The target is the FMN reductase (NADH) NtaB from Vibrionaceae.

Target sequence: MSKDYKNALSCFATGVAVITTRHNNVDYGLTCSSFNSVSINPALVLWSLNHGSSTKAPIVESNGYTVSILAADQADLAMKFCLGDHEQRFEGVPVVRAPSGRAIIEGAIAWFDCELHESIPAGDHDIMLGHVQKYASKTGEGLVFERSRFGVVQHLVTS

Starting minibinder: SNIDPSKDFFEMTEEEVAEYFREEGFSEKEVKQVLRLKRAHLDSDLIPFFEEEQFIEQAKKFGISKKVIDFFLKNGVIDLLLGN

Predicted complex (target, then binder):
Amino acid sequence: MSKDYKNALSCFATGVAVITTRHNNVDYGLTCSSFNSVSINPALVLWSLNHGSSTKAPIVESNGYTVSILAADQADLAMKFCLGDHEQRFEGVPVVRAPSGRAIIEGAIAWFDCELHESIPAGDHDIMLGHVQKYASKTGEGLVFERSRFGVVQHLVTS
Amino acid sequence: SNIDPSKDFFEMTEEEVAEYFREEGFSEKEVKQVLRLKRAHLDSDLIPFFEEEQFIEQAKKFGISKKVIDFFLKNGVIDLLLGN
Repeated sequence: MSKDYKNALSCFATGVAVITTRHNNVDYGLTCSSFNSVSINPALVLWSLNHGSSTKAPIVESNGYTVSILAADQADLAMKFCLGDHEQRFEGVPVVRAPSGRAIIEGAIAWFDCELHESIPAGDHDIMLGHVQKYASKTGEGLVFERSRFGVVQHLVTS
Repeated sequence: SNIDPSKDFFEMTEEEVAEYFREEGFSEKEVKQVLRLKRAHLDSDLIPFFEEEQFIEQAKKFGISKKVIDFFLKNGVIDLLLGN
């Protein structure tokens, strides 16, 4: 992959999400910046998952995942779900349970509890299309990823 | 076996990686760190967007030893982790 291509992609500011699932009473989770909306009716969202990820099988076997949209003060937690040991990622991480029983990262400014609608092969990733069953949000500042760095939003001031 | 991690790191099994790094003189704790970085690359879409110095800073914060980081730098494994 060209460094120029990755640099171009990084100009698109995104939120930061932790994707979770639960299979055989084990929680799985990973950080992504590819979360996006697809449809309002039906309520569909997507994100992309590397074909080599060990989290794919638990998502498919449990037929779903939950998305936690991280708050501005949760960058260290985002990195834990990137670089932390898969077996220990949840240690010391406060979670609450979505209606499906999947973990929601406590402190997240929004969450979406999804059934897996379709897994669509696309190059080196699968598009994980989810049908949203339940969701919530709260007041708070979101964590941003832009130009390969974590940041926050500063809303524009109108005169 | 005649494995070169600068070319084969992501095609090696975890056991092959573990045995290679043991033979290179890494501790069991450090071998676990190597395996953790291998797994992280396969899961995280954020890591390929990091610059080398940024990645090294984060790896240090997560307790990856200097010996592992230095070996990865010397042998081109950081470039593989960043998808270059």

All structures and binding effects described here are computed rather than measured.

## Mutant 1: position 36

With leucine in place of the binder's Arg36, the complex is predicted to stay about as stable as before. In helix 2, arginine hydrogen-bonds to the backbone of target Leu83 and lies against target Gly84 and Asp85. Leucine keeps only the Asp85 contact, though new packing elsewhere may compensate. The starting design remains the baseline, the best design so far, on which each mutant is built until another improves on it.

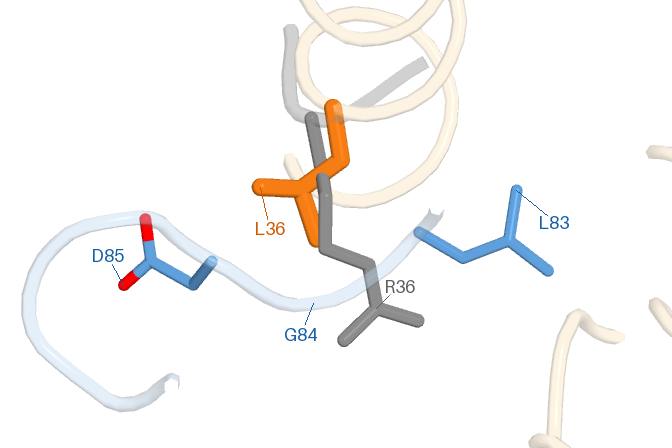
Leucine (orange) in place of Arg36 (gray), with target Leu83, Gly84 and Asp85 (blue). These views use one predicted model apiece and draw its polar contacts as dashes; only those that persist from model to model count as bonds in the text.

## Mutant 2: positions 41, 58 and 62

Tyrosine in place of His41, phenylalanine in place of Gln58 and tryptophan in place of Phe62 are together predicted to be neutral for binding. Position 41 still only grazes target Asn50. In helix 3, position 58 keeps target Met79, and position 62 keeps target Met79, Lys80 and Leu83. The larger rings seem to fit without finding new partners.

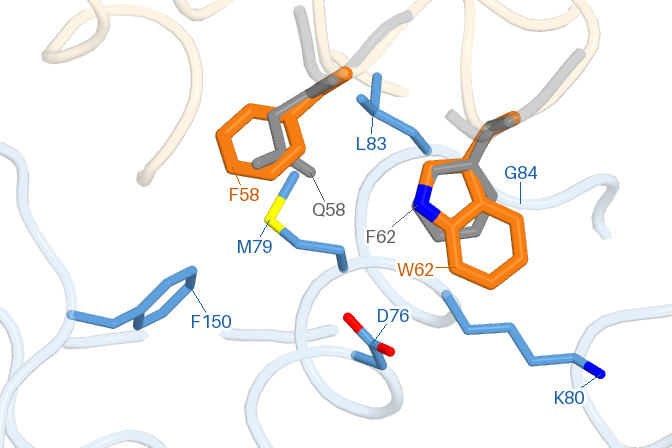
Tryptophan at 62 and phenylalanine at 58, with target Met79, Lys80 and Leu83.

## Mutant 3: positions 40, 43 and 46

With lysine in place of Ala40, serine in place of Asp43 and methionine in place of Leu46, one would expect much weaker binding. No reliable bound arrangement emerges. In the baseline, Ala40 touches target Leu83, Asp43 hydrogen-bonds to target Ser53, Ser54 and His86, and the loop residue Leu46 nestles among target Thr31, Cys32, Cys82, Phe145 and Phe150. Disturbing polar and nonpolar anchors together may be too much.

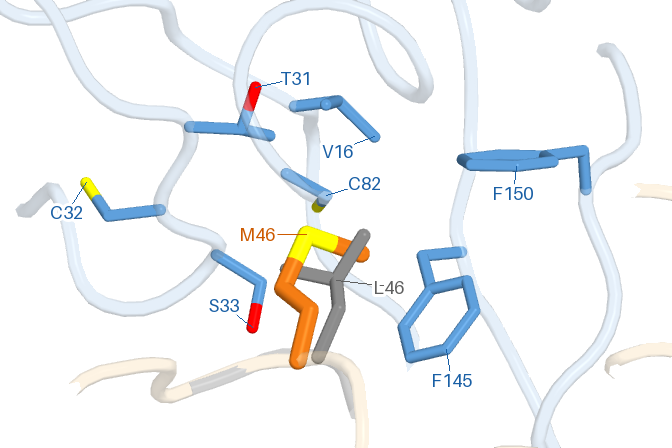
Methionine at 46, with target Thr31, Cys32, Cys82, Phe145 and Phe150.

## Mutant 4: positions 36 and 62

Next come lysine in place of Arg36 and leucine in place of Phe62. The predicted verdict is a loss. Lysine trades arginine's backbone hydrogen bond for a salt bridge with target Asp85. Leucine leaves target Met79 and Lys80 for target Gly84 and Gln88, retaining Leu83. It may cover this patch less well than a ring, but the two effects cannot be separated.

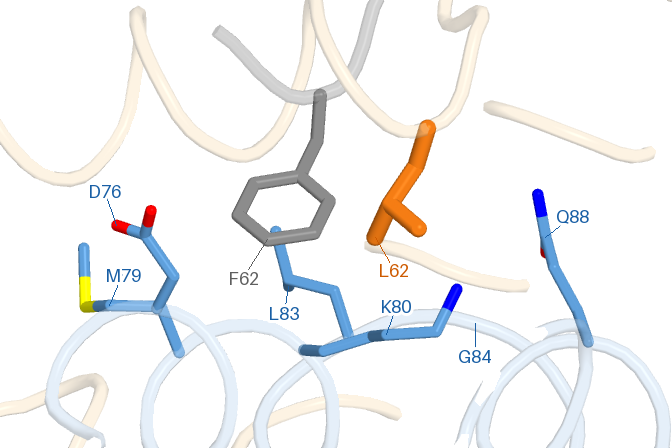
Leucine at 62, with target Met79, Lys80, Leu83, Gly84 and Gln88.

## Mutant 5: positions 50, 54 and 55

The binder takes tyrosine in place of Phe50, serine in place of Gln54 and isoleucine in place of Phe55, and its predicted affinity falls sharply. The complex cannot be modelled with confidence. Phe50 ordinarily packs against target Met79 and Phe145, Gln54 hydrogen-bonds to the backbone of target Ser148, and Phe55 just brushes target Leu83. Any of the three mutations could contribute.

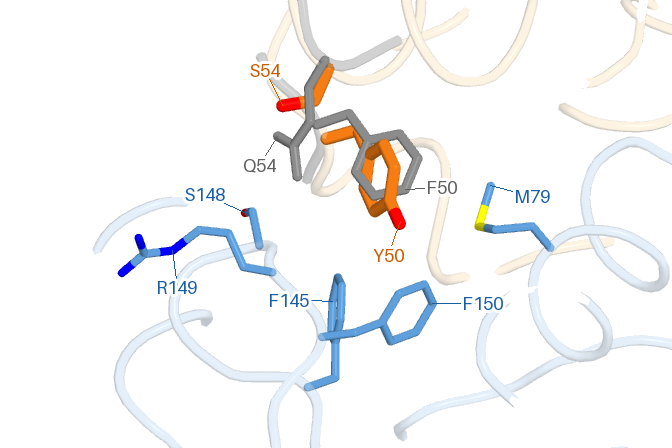
Tyrosine at 50 and serine at 54, with target Met79, Phe145 and Ser148.

## Mutant 6: position 59

For isoleucine in place of Ala59, the computed outcome against the baseline is a wash. The larger side chain turns a glancing contact from helix 3 into real packing on target Leu83. Several binder residues already surround that leucine, so another may add little.

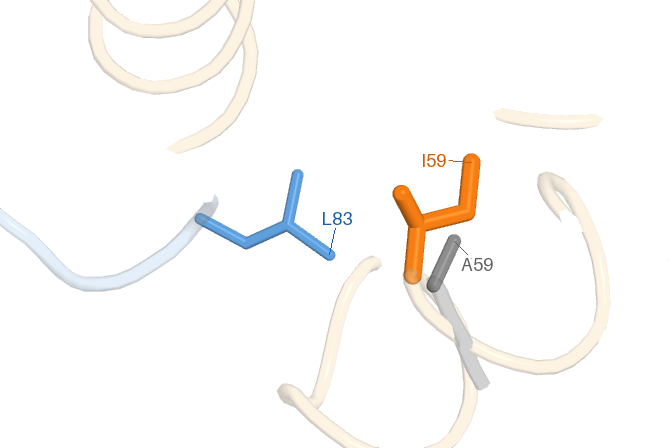
Isoleucine at 59, with target Leu83.

## Mutant 7: positions 42 and 62

Owing to isoleucine in place of Leu42 and lysine in place of Phe62, the modelled complex weakens. Position 42 still meets target Gly52. Lysine retains target Met79 and Leu83 but loses target Lys80, and the salt bridge from binder Lys61 to target Asp76 disappears. A positive charge beside a target lysine is plausibly unwelcome, though the isoleucine may also be costly.

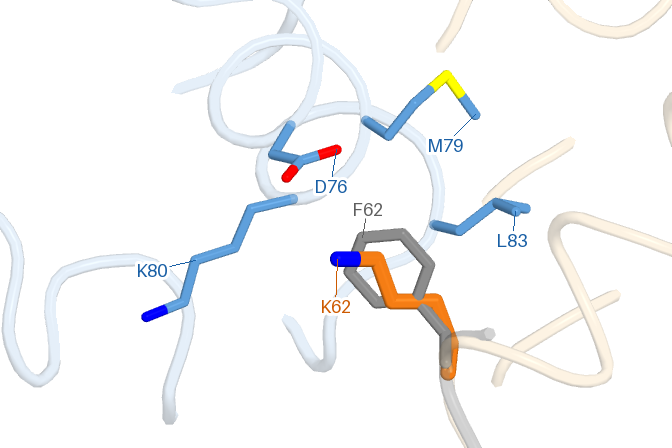
Lysine at 62, with target Asp76, Met79, Lys80 and Leu83.

## Mutant 8: positions 37, 50 and 62

Valine in place of Leu37, with tyrosines in place of Phe50 and Phe62, is likely detrimental to predicted binding. Valine gives up a faint contact with target Leu83, and Tyr50 loses target Phe145. Tyr62 keeps the old packing, adds target Gly84 and hydrogen-bonds to the backbone of target Asp76, apparently without offsetting the losses.

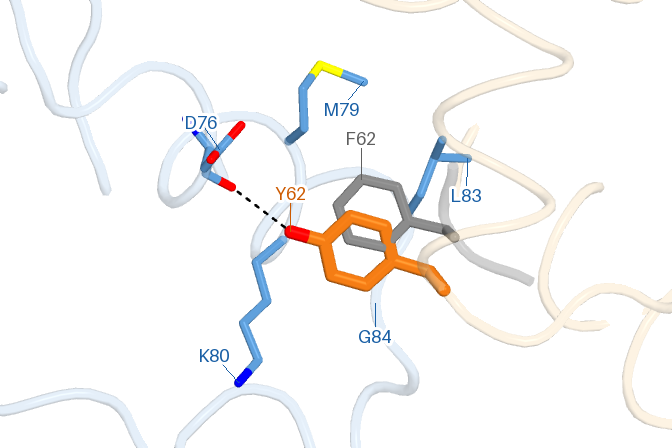
Tyrosine at 62, with target Asp76, Met79, Lys80, Leu83 and Gly84.

## Mutant 9: positions 58 and 81

One would expect the mutant with glutamate in place of Gln58 and methionine in place of Leu81 to bind more tightly. Glutamate rests on target Met79 as glutamine did, and position 81, in helix 5, has no lasting target contact either way. Binder Ile47 gains target Cys82 as binder Leu46 loses it, and binder Phe62 reaches target Gly84. These small shifts do not clearly explain the improvement. Both mutations enter the baseline.

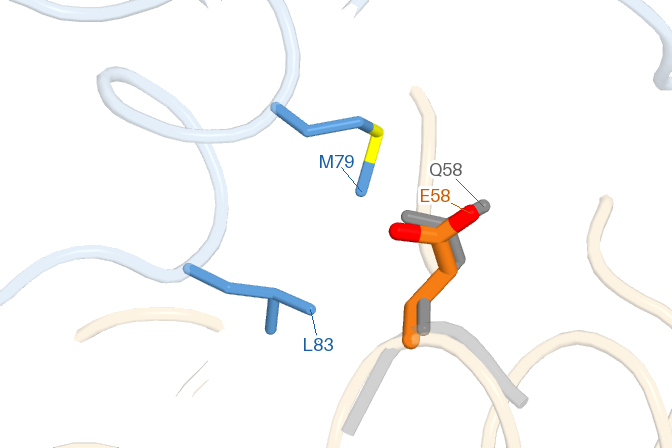
Glutamate at 58, with target Met79 and Leu83.

## Mutant 10: positions 45 and 48

Proline in place of Asp45 is paired with arginine in place of Pro48. The computed verdict is a loss. In the current baseline, Asp45 packs on target Cys32 and hydrogen-bonds to target Ser33 and Ser34. Proline has neither a polar side chain nor a backbone NH, and merely skims target Thr31. Position 48 keeps its backbone bond to target Lys6, making position 45 the likelier cause.

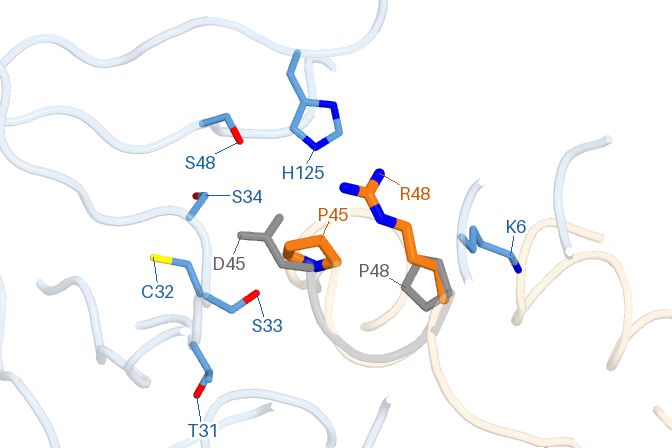
Proline at 45 and arginine at 48, with target Lys6, Thr31, Cys32, Ser33 and Ser34.

## Mutant 11: positions 45 and 51

Serine in place of Asp45 and aspartate in place of Glu51 modify the same loop, and predicted affinity falls. Serine hydrogen-bonds to target Ser33 but misses target Cys32 and Ser34, suggesting that a lone hydroxyl cannot do the carboxylate's work. Position 51 also switches its salt bridge from target Lys3 to target Arg149, which may share the cost.

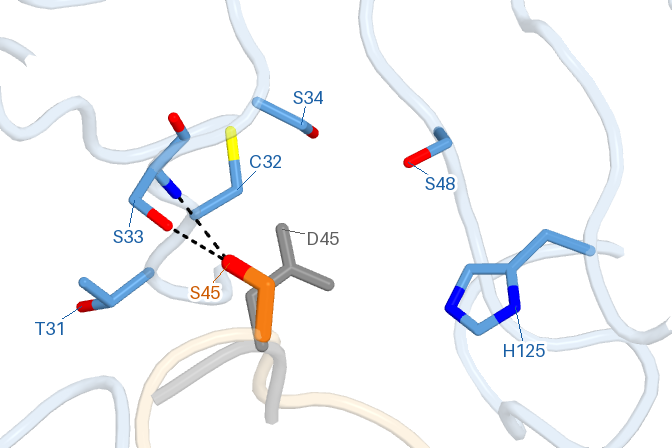
Serine at 45, with target Cys32, Ser33 and Ser34.

## Mutant 12: position 50

The predicted outcome for tyrosine in place of Phe50, now alone, is a loss against the baseline. The ring keeps target Met79 but parts from target Phe145, and binder Glu51 loses its salt bridge to target Lys3. The hydroxyl finds no hydrogen-bond partner on the target and probably suits this nonpolar site poorly, consistent with mutants 5 and 8.

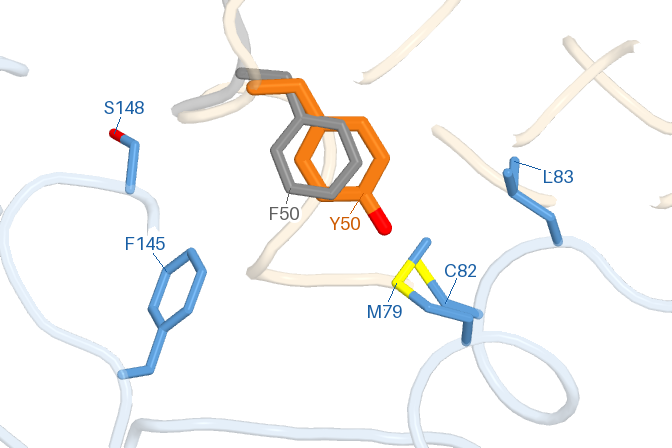
Tyrosine at 50, with target Met79 and Phe145.

## Mutant 13: positions 47 and 54

With asparagine in place of Ile47 and glutamate in place of Gln54, the modelled complex weakens greatly. Asparagine stays against target Cys82 and hydrogen-bonds to its backbone, but abandons target Leu83. Glutamate, lacking glutamine's hydrogen-bond donor, loses the bond to the backbone of target Ser148. Lost nonpolar packing and lost polar pairing may both matter.

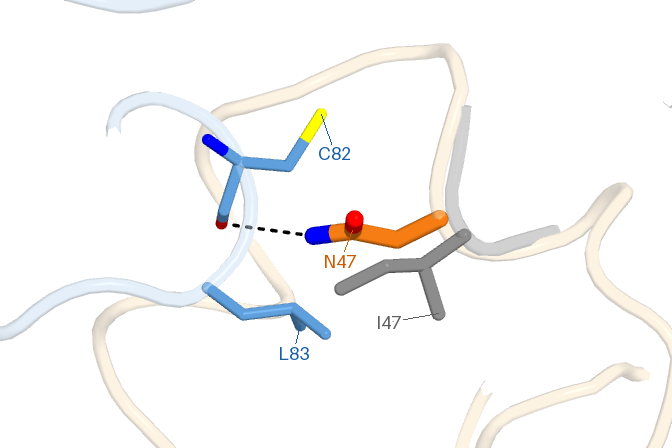
Asparagine at 47, with target Cys82 and Leu83.

## Mutant 14: positions 39, 46 and 59

Isoleucine in place of Arg39, phenylalanine in place of Leu46 and glycine in place of Ala59 are predicted to be strongly detrimental together. Isoleucine packs on target His86, and phenylalanine adds target Val16, Ser33 and Cys82. However, binder Asp43 loses a salt bridge to target Arg89, and binder Asp45 loses contacts with target Cys32 and Ser33. The bulky ring may displace its neighbours, while glycine may destabilize helix 3.

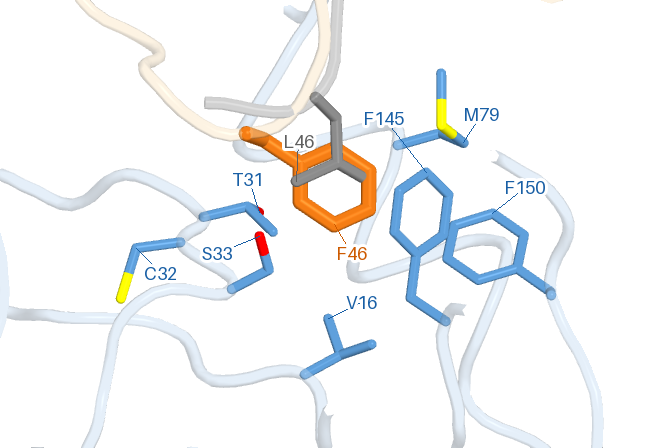
Phenylalanine at 46, with target Val16, Thr31, Ser33, Phe145 and Phe150.

## Mutant 15: position 36

With glutamine in place of Arg36, one would expect tighter binding. In this baseline, arginine touches only target Asp85. Glutamine recovers the hydrogen bond to the backbone of target Leu83 and packs on target Gly84 and Asp85, while binder Arg39 settles against target His86. The shorter, neutral amide seems to fit this target loop well. The mutation joins the baseline.

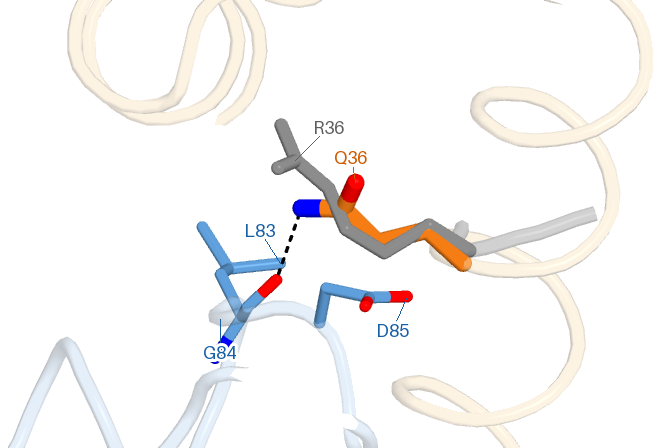
Glutamine at 36, with target Leu83, Gly84 and Asp85.

## Mutant 16: positions 36, 39 and 47

Here histidine stands in place of Gln36, leucine in place of Arg39 and tyrosine in place of Ile47. The predicted verdict is a heavy loss. Histidine adds a hydrogen bond to the backbone of target Gly84, leucine adds target Ser54, and tyrosine retains target Cys82 and Leu83. Yet binder Ala40, Asp43 and Phe50 lose packing on target Leu83, Leu30 and Phe145, respectively. Added bulk may shift the interface, though the contacts hardly explain so large a drop.

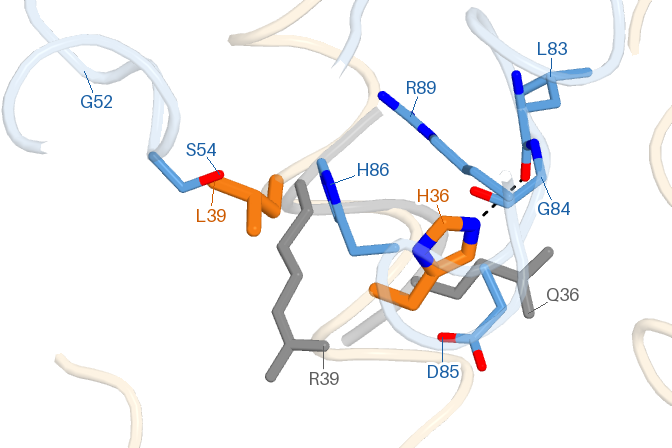
Histidine at 36 and leucine at 39, with target Ser54, Leu83, Gly84, Asp85 and His86.

## Mutant 17: position 42

The binder receives only isoleucine in place of Leu42, and its predicted affinity falls. Both residues lie against target Gly52, so the contacts offer no explanation. Isoleucine's branch near the backbone may suit helix 2 less well, and could also have contributed in mutant 7.

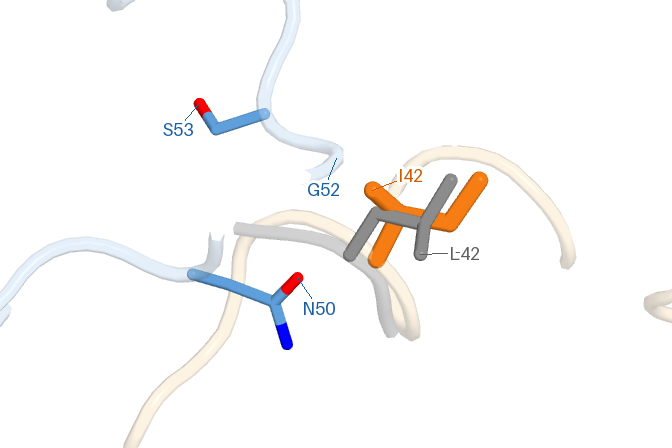
Isoleucine at 42, with target Asn50, Gly52 and Ser53.

## Mutant 18: positions 5, 41 and 55

For leucine in place of Pro5, tyrosine in place of His41 and leucine in place of Phe55, the computed outcome is a gain. Position 5 has no stable target contact, and positions 41 and 55 still only graze target Asn50 and Leu83. Elsewhere, binder Ser44 engages target Thr31 and Cys82, and binder Glu58 reaches target Leu83, while binder Gln54 releases target Ser148. The benefit appears indirect and cannot be assigned to one mutation. All three are kept.

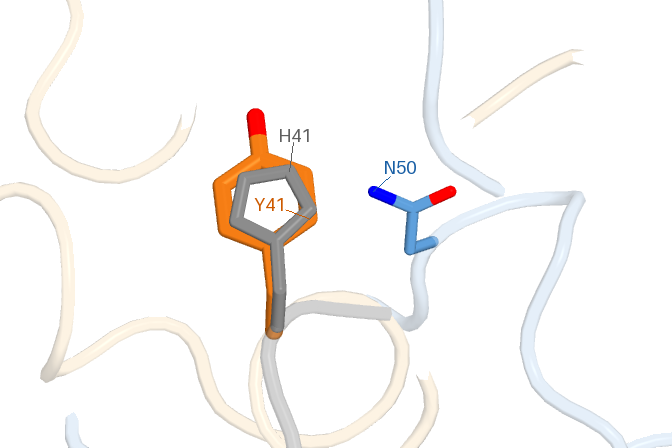
Tyrosine at 41, with target Asn50.

## What the target asks of a binder

Mutant 18 is the best design overall, predicted to bind far better than the start through a confidently modelled interface. It carries Leu5, Gln36, Tyr41, Leu55, Glu58 and Met81.

Final minibinder: SNIDLSKDFFEMTEEEVAEYFREEGFSEKEVKQVLQLKRAYLDSDLIPFFEEEQLIEEAKKFGISKKVIDFFLKNGVIDLMLGN

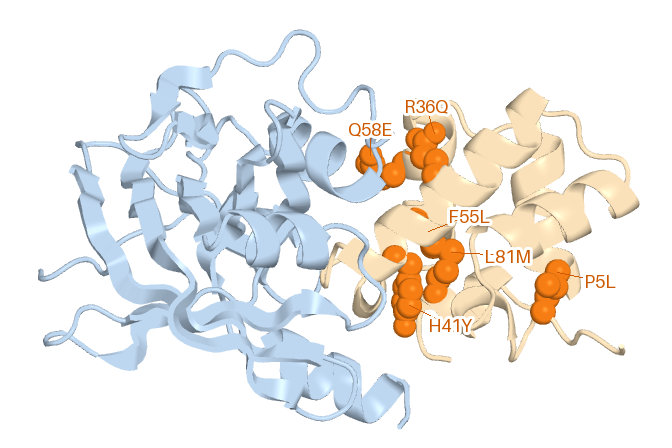
The final complex, with the target pale blue, the binder pale orange and the mutated side chains as orange spheres.

The predictions favor a nonpolar core in the binder's loop. Leu46 meets target Phe145 and Phe150, Ile47 meets target Cys82 and Leu83, Phe49 meets target Leu9 and Phe145, and Phe50 meets target Met79 and Phe145. From helix 3, an aromatic ring at 62 covers target Met79, Lys80 and Leu83, with tryptophan apparently tolerated.

Beside this core they favor well-placed polar groups: aspartate at 43 for target Ser53, His86 and Arg89, aspartate at 45 for target Ser33 and Ser34, and glutamine at 36 for the backbone of target Leu83.

The clearest mutations to avoid are tyrosine at 50 and isoleucine at 42, each predicted to weaken binding alone. Replacing Asp43, Asp45, Leu46 or Ile47, or removing the ring at 62, also looks unfavorable, although these were tried only in combinations. Extra contacts alone do not ensure a predicted gain, so the results favor preserving these anchors while varying the positions around them.